# Reading a Helical Groove: Substitutions in a Minibinder

A tryptophan, a broad aromatic side chain, sits on a helix in the middle of this site, with greasy residues and small alanines around it. What should a binder place against such a surface, and what belongs at its edges? The target is a transmembrane protein from Mycolicibacterium, and the sequence here may be only one domain of it. The binder is a 94-residue minibinder.

Target: MSPASSDDSAGLTRSKIENWDTSYLDTAATEWRQAATRSEGAFAQHRTNIASPGGTTWEGDAKDAALDRVTADCVVVGNQSTVLREAADIAENGRRDVTTARSEVVTAIKAAEDAGFNVDEDLLVTDARRWDITTIVERNKAAAEHAEDFR

Starting binder: MKEKKFFESEDPEEYLKFLKKLAKLLRHYAKKTLAKIVKKFLTNDTPWAIILFAPLFSLFIAFIEKDPDKSDKLVKKVKKEFEKIEKKYEKKKK

Predicted structure:
């Protein structure tokens, strides 16, 4: 039988899986959300300062142009903030999926070991302990039974 | 008796097949997550946030790539694209 499935696991070792720390995905999500909130707040305050400097009326073409520019900047910041929050959602959802899948691999490795098998770094599963013990016991048992039959 | 979340077998090849399927699924979710994040930032011109985590993305890519040489090349390509986006973002920061 061709071992085409072994090519799919090349480079993905037991140690990498067992020691994989996915917390960087939550850290990134937190940092991206904080960046979005900080940027939105800074530009909203800047727009407010231009629209009502010290609560006095400020009018004219210069104010109108400055307000238009800052309003356009607020739209750009809002779009970037949406992207940051969407990326943060993707990172958090992905961490849950990856953590669940990693946990299943670790559990399956432990199940193989509980069944008496050995799992190496390439995820190869061998029954060296079972083969050695079972074969020896079965040979000795069959030999004893054969000798009794001749009696 | 009922298995504890997965099958029980006397055949080590059944365990190998099961482990390979689970490892492939793990790889799929890791790759899918990275691809979605990269796509979100590269297609929406918000590159500077990714640069804070470029070393973490390098480690993530190395984990999911089967071939160490391909993994290293992919990391270099992603870093180069992030540098191009970073320059665009700095110019827009005026």
């Amino acid at each position: 039988m061709s071992p085409a499935s072994s090519d799919d696991s090349a480079g993905l070792t037991r140690s990498k899986i067992e020691n994989w720390d996915t917390s960087y995905l939550d850290t990134a999500a937190t940092e991206w959300r904080q960046a979005a909130t900080r940027s939105e707040g800074a530009f909203a305050q800047h727009r407010t300062n231009i629209a009502s400097p010290g609560g006095t009326t400020w009018e004219g073409d210069a104010k109108d142009a400055a307000l238009d520019r800052v309003t356009a900047d607020c739209v750009v910041v809002g779009n970037q903030s949406t992207v940051l929050r969407e990326a943060a959602d993707i990172a958090e959802n992905g961490r849950r999926d990856v953590t669940t899948a990693r946990s299943e691999v670790v559990t399956a490795i432990k199940a193989a070991e509980d069944a008496g098998f050995n799992v190496d770094e390439d995820l190869l599963v061998t029954d060296a302990r079972r083969w050695d013990i079972t074969t020896i016991v079965e040979r000795n048992k069959a030999a004893a039974e054969h000798a009794e039959d001749f009696r | 008796m009922k298995e504890k979340k997965f099958f029980e077998s006397e055949d080590p090849e059944e365990y190998l097949k099961f482990l390979k399927k689970l490892a492939k699924l793990l790889r799929h979710y890791a790759k899918k997550t990275l691809a979605k994040i990269v796509k979100k930032f590269l297609t929406n011109d918000t590159p500077w946030a990714i640069i804070l985590f470029a070393p973490l993305f390098s480690l993530f890519i190395a984990f999911i790539e089967k071939d160490p040489d391909k993994s290293d090349k992919l990391v270099k390509k992603v870093k180069k694209e992030f540098e191009k986006i970073e320059k665009k973002y700095e110019k827009k920061k005026k």

The tryptophan is the target's W32. In the starting model, the binder's I37, F41, F53 and F57 pack against it. Binder helix 1 also runs past target alanines such as A108 and A112, while helix 2 covers W20 and Y24. Structures and outcomes alike are computed; no experiment stands behind any of them. Each mutant below is compared with the best design so far.

## L to A at position 19

L19 sits on binder helix 1 and packs against the target's A108, I109 and V119. What happens when this side chain shrinks to a stub?

The mutant is far less likely to bind, by the model, so L19 stays. A19 only comes near the target's V105 and L123, and the binder's Y15 loses V125. The likely reason is size: alanine is too small to fill the space leucine occupied.

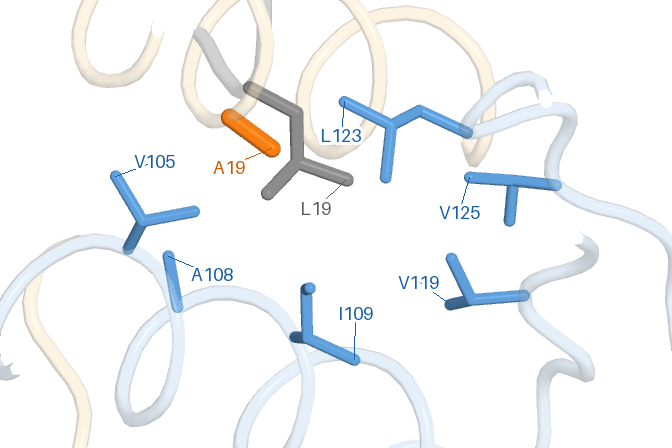
L to A at position 19, with the old side chain in gray, the new one in orange and the target's V105, A108, I109, V119, L123 and V125 in blue. Only one of the repeated predictions is pictured each time, with dashes for its possible hydrogen bonds; the text counts only contacts that most of the models share.

## K to P at position 36

Further along helix 1, K36 lies against the target's I90. Can proline take its place within the helix?

By the model, this mutant is far less likely to bind, and K36 is kept. The prediction no longer settles on a trustworthy arrangement of the two proteins, so no new contacts can be read. Proline fits poorly inside a helix, which probably explains the loss.

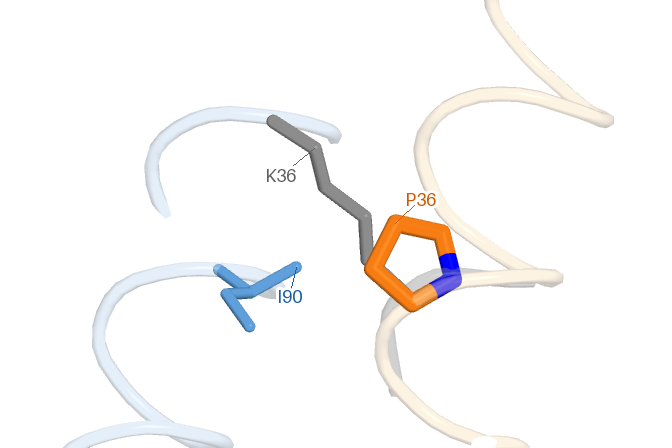
K to P at position 36, with the target's I90.

## K to F at position 24

K24, also on helix 1, has no steady contact with the target. Would a large aromatic ring find something to hold?

It does, yet the mutant is about as likely to bind as before, by the model, and the substitution is not carried forward. F24 packs on the target's D8. Meanwhile, on the binder, F53 loses A28, L56 loses Y24 and F60 loses W20. The new contact may simply be offset by those losses.

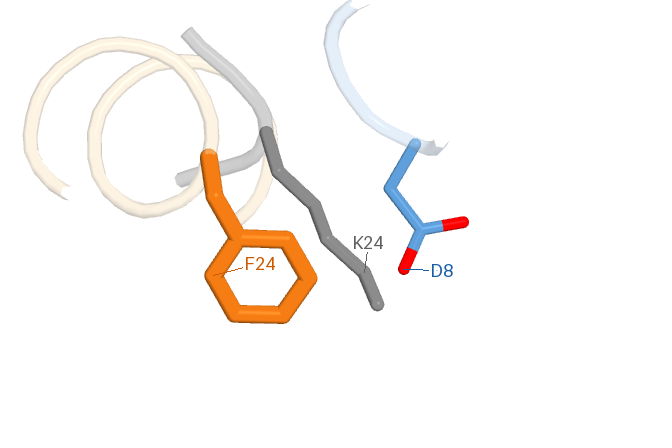
K to F at position 24, with the target's D8.

## F to Y at position 6

F6 lies in the loop before helix 1 and packs on the target's T107, A108 and A111. Does adding a hydroxyl group to that ring matter?

Hardly: the model rates the mutant about as likely to bind, and F6 remains. Y6 has no steady target contact, though the binder's A49 now packs on L84. Losing three contacts at so little cost suggests that this loop adds little to the predicted binding.

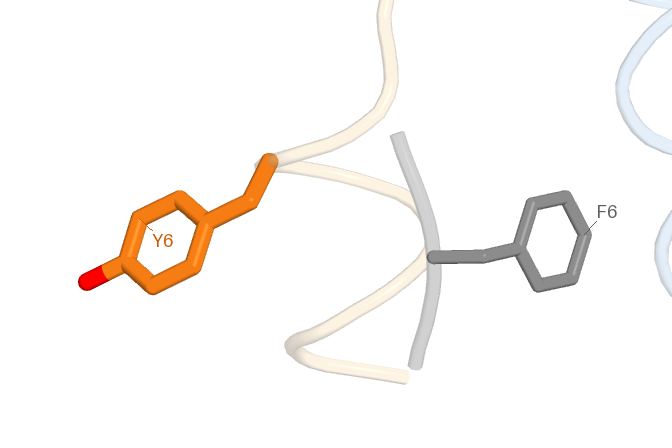
F to Y at position 6, with the old binder laid onto the new pose and no target residue close enough to be drawn.

## Y to P at position 15, with T to R at position 33

Two substitutions on helix 1 arrive together. Y15 packs on the target's A111, A112, A115, F117 and V125; T33 touches L25 and G94. Can the helix accept a proline near its start and a long, charged arginine further on?

The pair is far less likely to bind, by the model, and both are dropped. There is no reliable pose to interpret. Proline's poor fit within helices is a plausible cause, but the arginine arrived with it and the blame cannot be divided.

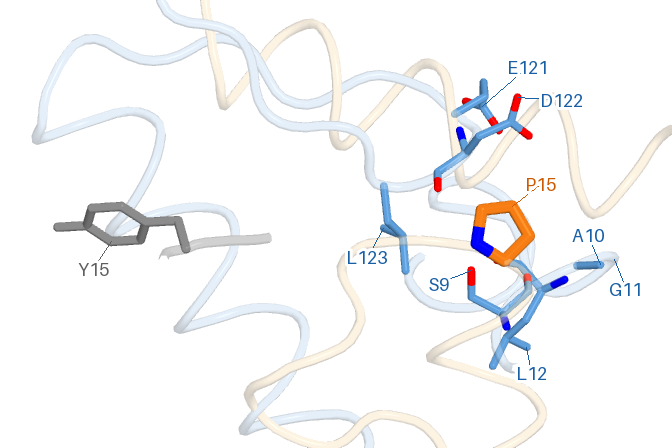
Y to P at position 15, with the variant laid onto the earlier design's pose and the target's S9, A10, G11, L12, E121, D122 and L123.

## N to L at position 44

N44 sits in the loop between the helices, its polar side chain against the target's V83. What if that side chain were greasy instead?

This mutant is more likely to bind, by the model, and becomes the best design so far. L44 packs on both Q80 and V83. Nearby, the binder's L52 gains a hydrogen bond from its backbone to W32, and L56 picks up L25 and W32, while F41 loses V83 and F53 loses A28 and W32. Leucine probably suits V83 better because both are nonpolar.

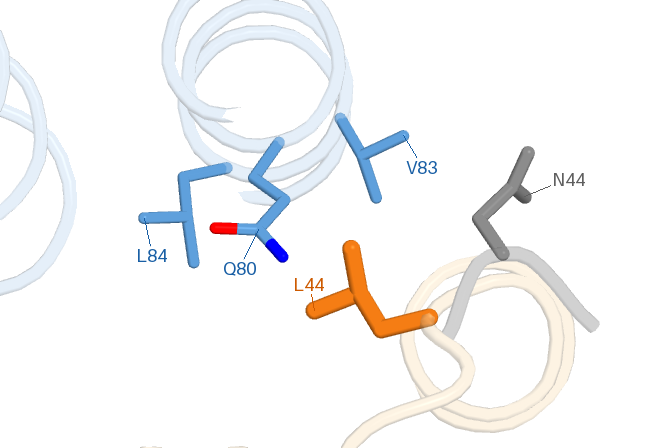
N to L at position 44, with the target's Q80, V83 and L84.

## Y to I at position 15, with L to M at position 26

Y15 still packs on the target's A111, A112, A115, F117 and V125. L26, midway along helix 1, packs on L12, I17, W20, V98, A101 and R102. Can other nonpolar side chains stand in for both?

Not as well: the pair is less likely to bind, by the model, and neither is kept. I15 holds F117 and V125 but gives up all three alanines, while M26 loses only L12. Isoleucine's smaller size may leave the alanines uncovered, though the pair alone cannot prove it.

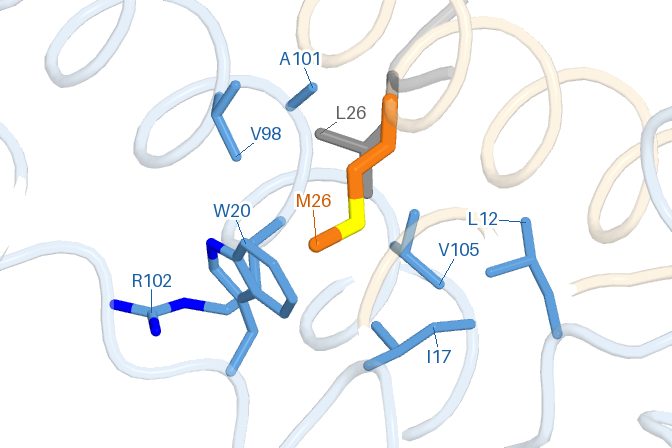
L to M at position 26, with the target's L12, I17, W20, V98, A101, R102 and V105.

## I to V at position 37, with L to V at position 52

I37 on helix 1 packs on the target's W32, I90 and A91. L52, at the start of helix 2, packs on W32 and L84, and its backbone hydrogen-bonds to W32. How much does a slight trim cost?

Enough to make the mutant less likely to bind, by the model, so the best design so far is unchanged. V37 loses A91, and V52 has no steady contact at all. Valine branches right beside the backbone, and at position 52 that shape may serve worse than leucine's; the two effects remain tangled.

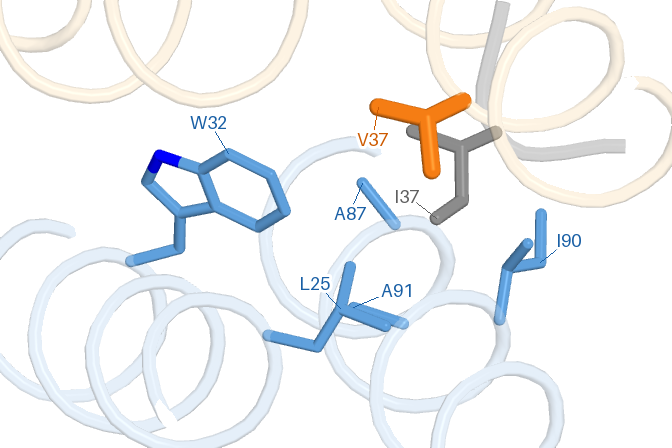
I to V at position 37, with the target's L25, W32, A87, I90 and A91.

## E to D at position 10

E10, in the loop before helix 1, only comes near the target's F117. Does a shorter side chain with the same charge change anything?

By the model, the mutant is about as likely to bind, and E10 stays. D10 remains just as marginal beside F117. With the charge kept and so little contact at stake, a flat result is unsurprising.

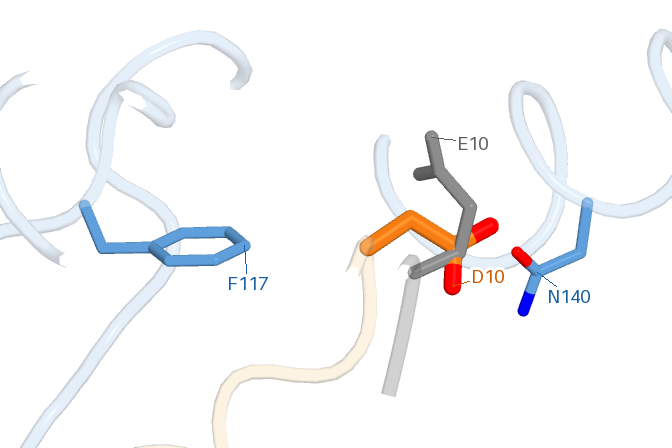
E to D at position 10, with the target's F117 and N140.

## L to D at position 19, with A to K at position 30

L19 again faces the target's A108, I109 and V119, and A30, on the same helix, packs on W20. What if both positions carry a charge?

The mutant is far less likely to bind, by the model, and is set aside without a dependable pose. Charged groups are poorly suited to greasy surroundings, which probably applies here, although the pair does not show which substitution hurts more.

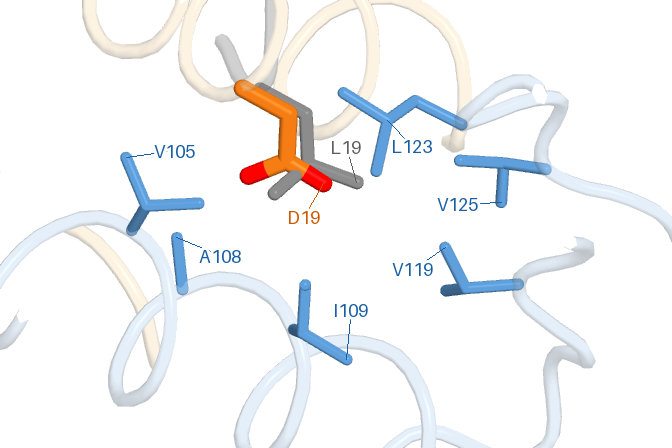
L to D at position 19, with the target's V105, A108, I109, V119, L123 and V125.

## P to F at position 12

P12 begins helix 1 and packs on the target's F117 and V125. Would a bigger, aromatic side chain grip them more firmly?

The model says the mutant is far less likely to bind, and P12 is retained. F12 still touches both residues, but the binder's Y15 loses A112, A115 and F117. The added bulk may be pushing Y15 out of place.

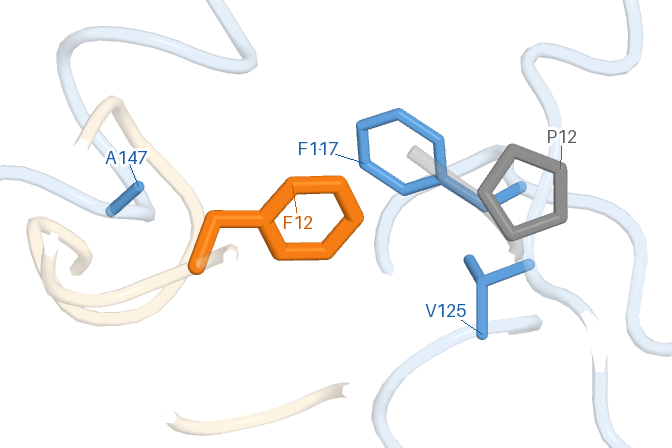
P to F at position 12, with the old binder laid onto the new pose and the target's F117, V125 and A147.

## L to I at position 52, with I to T at position 64

L52 packs on the target's W32 and L84 and hydrogen-bonds to W32 through its backbone. I64, further along helix 2, has no steady contact. Can isoleucine, equal in size to leucine, do the same job?

Apparently not: the pair is less likely to bind, by the model, and goes no further. I52 loses its contacts, and T64 only approaches G11 and K16. E65 gains a backbone hydrogen bond to K16, but L56 loses L25 and F63 loses L12 and K16. Because size is unchanged at position 52, the branched shape may be the trouble there, with T64 a possible contributor.

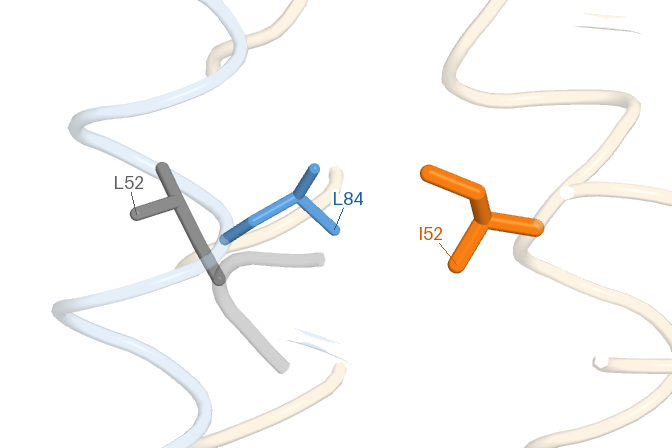
L to I at position 52, with the old binder laid onto the new pose and the target's L84.

## S to K at position 9, with F to L at position 60

S9, in the first loop, comes only near the target's F117. F60, on helix 2, packs on W20, Y24 and L25. Is a smaller, non-aromatic side chain enough at position 60?

The mutant is less likely to bind, by the model, so both old residues remain. K9 finds no steady contact, and L60 keeps only Y24. F53 gains W32 and L56 gains A28, but L56 loses L25 and L52 loses its backbone hydrogen bond. Leucine's smaller, non-aromatic side chain may cover W20 less well, though S9 changed too.

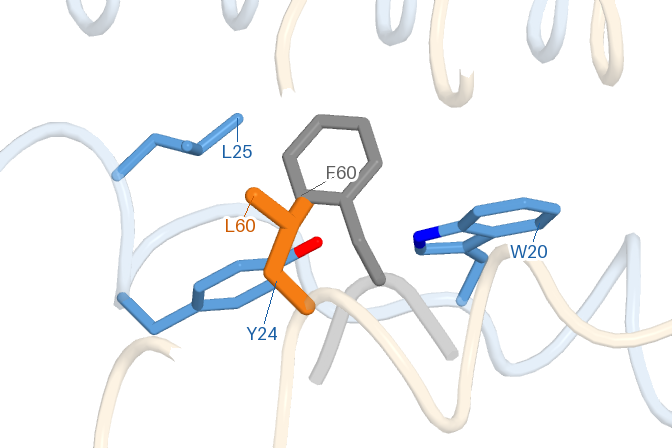
F to L at position 60, with the target's W20, Y24 and L25.

## K to Q at position 66, with K to P at position 70

Near the end of helix 2, K66 comes close to the target's K16, also positively charged. K70, in the loop beyond, touches nothing steadily. What follows when both positive charges go?

The mutant is more likely to bind, by the model, and both substitutions carry forward in the new best design so far. Q66 packs on W20 and D21, and its side chain hydrogen-bonds to the backbone of D21. P70 makes no steady contact. Elsewhere, A23 gains L12, K24 gains S9 and R27's side chain hydrogen-bonds to the backbone of A10; L26 loses L12, L56 loses L25 and F60 loses W20. Removing a like charge near K16 may help, but the pair was not separated.

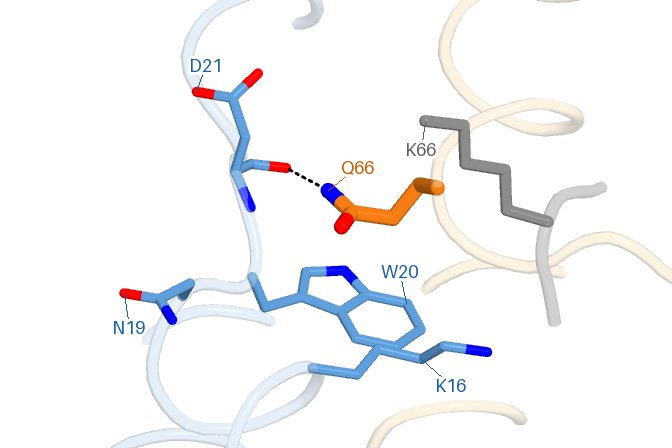
K to Q at position 66, with the old binder laid onto the new pose and the target's K16, N19, W20 and D21.

## K to N at position 4, with L to M at position 26

K4, in the first loop, has no steady contact. L26 packs on the target's I17, W20, V98, A101 and R102. Does methionine serve here, alongside a neutral residue at position 4?

By the model, the pair is about as likely to bind, and the best design so far stands. N4 packs on A111, while M26 loses only V98; L19 gains L123 and Y29 gains A101. Methionine is also nonpolar, which may be why it is tolerated. This hints that Y to I at position 15 caused most of the earlier pair's loss, though the backgrounds differ.

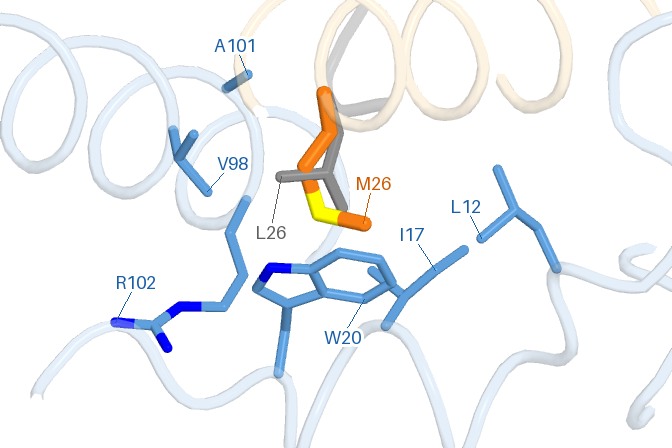
L to M at position 26, with the target's L12, I17, W20, V98, A101 and R102.

## The design that stands

The overall best carries L44, Q66 and P70, and is far more likely to bind than the starting design, by the model.

Final binder: MKEKKFFESEDPEEYLKFLKKLAKLLRHYAKKTLAKIVKKFLTLDTPWAIILFAPLFSLFIAFIEQDPDPSDKLVKKVKKEFEKIEKKYEKKKK

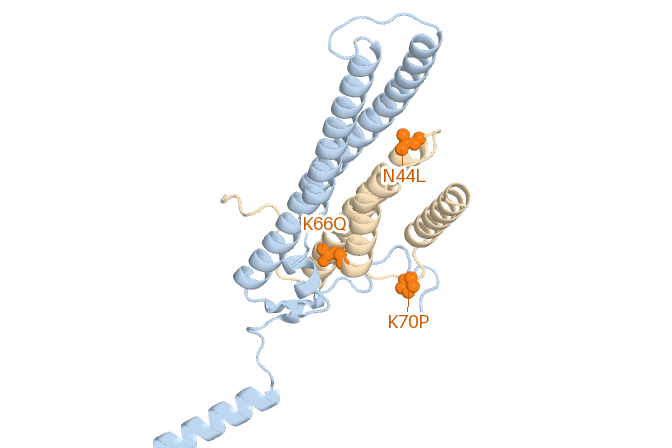
The whole final complex, with the target in pale blue, the binder in pale orange and the side chains that differ from the start as orange spheres.

## What this target wants from a binder

The predictions favor a nonpolar ridge along helix 1. P12 and Y15 cover the target's F117 and V125, with Y15 also reaching A112 and A115. L19 fills the space by A108, I109 and V119, where alanine fails and aspartate, tested alongside another change, does too. L26 meets W20 and I17, and methionine seems an acceptable substitute. I37 and F41 cover W32, with K40 paired to E86 beside them.

In the loop between the helices, position 44 favors a greasy side chain against V83. Helix 2 seems to want leucine at position 52, since both branched replacements did worse, albeit each in a pair. An aromatic at position 60 looked useful when tested, but F60 is not among the main contacts of the final model, so that lesson is weaker.

The polar rim asks for matched partners: Q66 with the backbone of D21, R27 with the backbones of D8 and A10, and D67 with K16. The predictions warn against proline within helix 1, extra bulk at position 12 and, more tentatively, charge in the greasy center. Positions 6, 10 and 24 tolerated the single changes tried, so they look like poor places to seek large gains.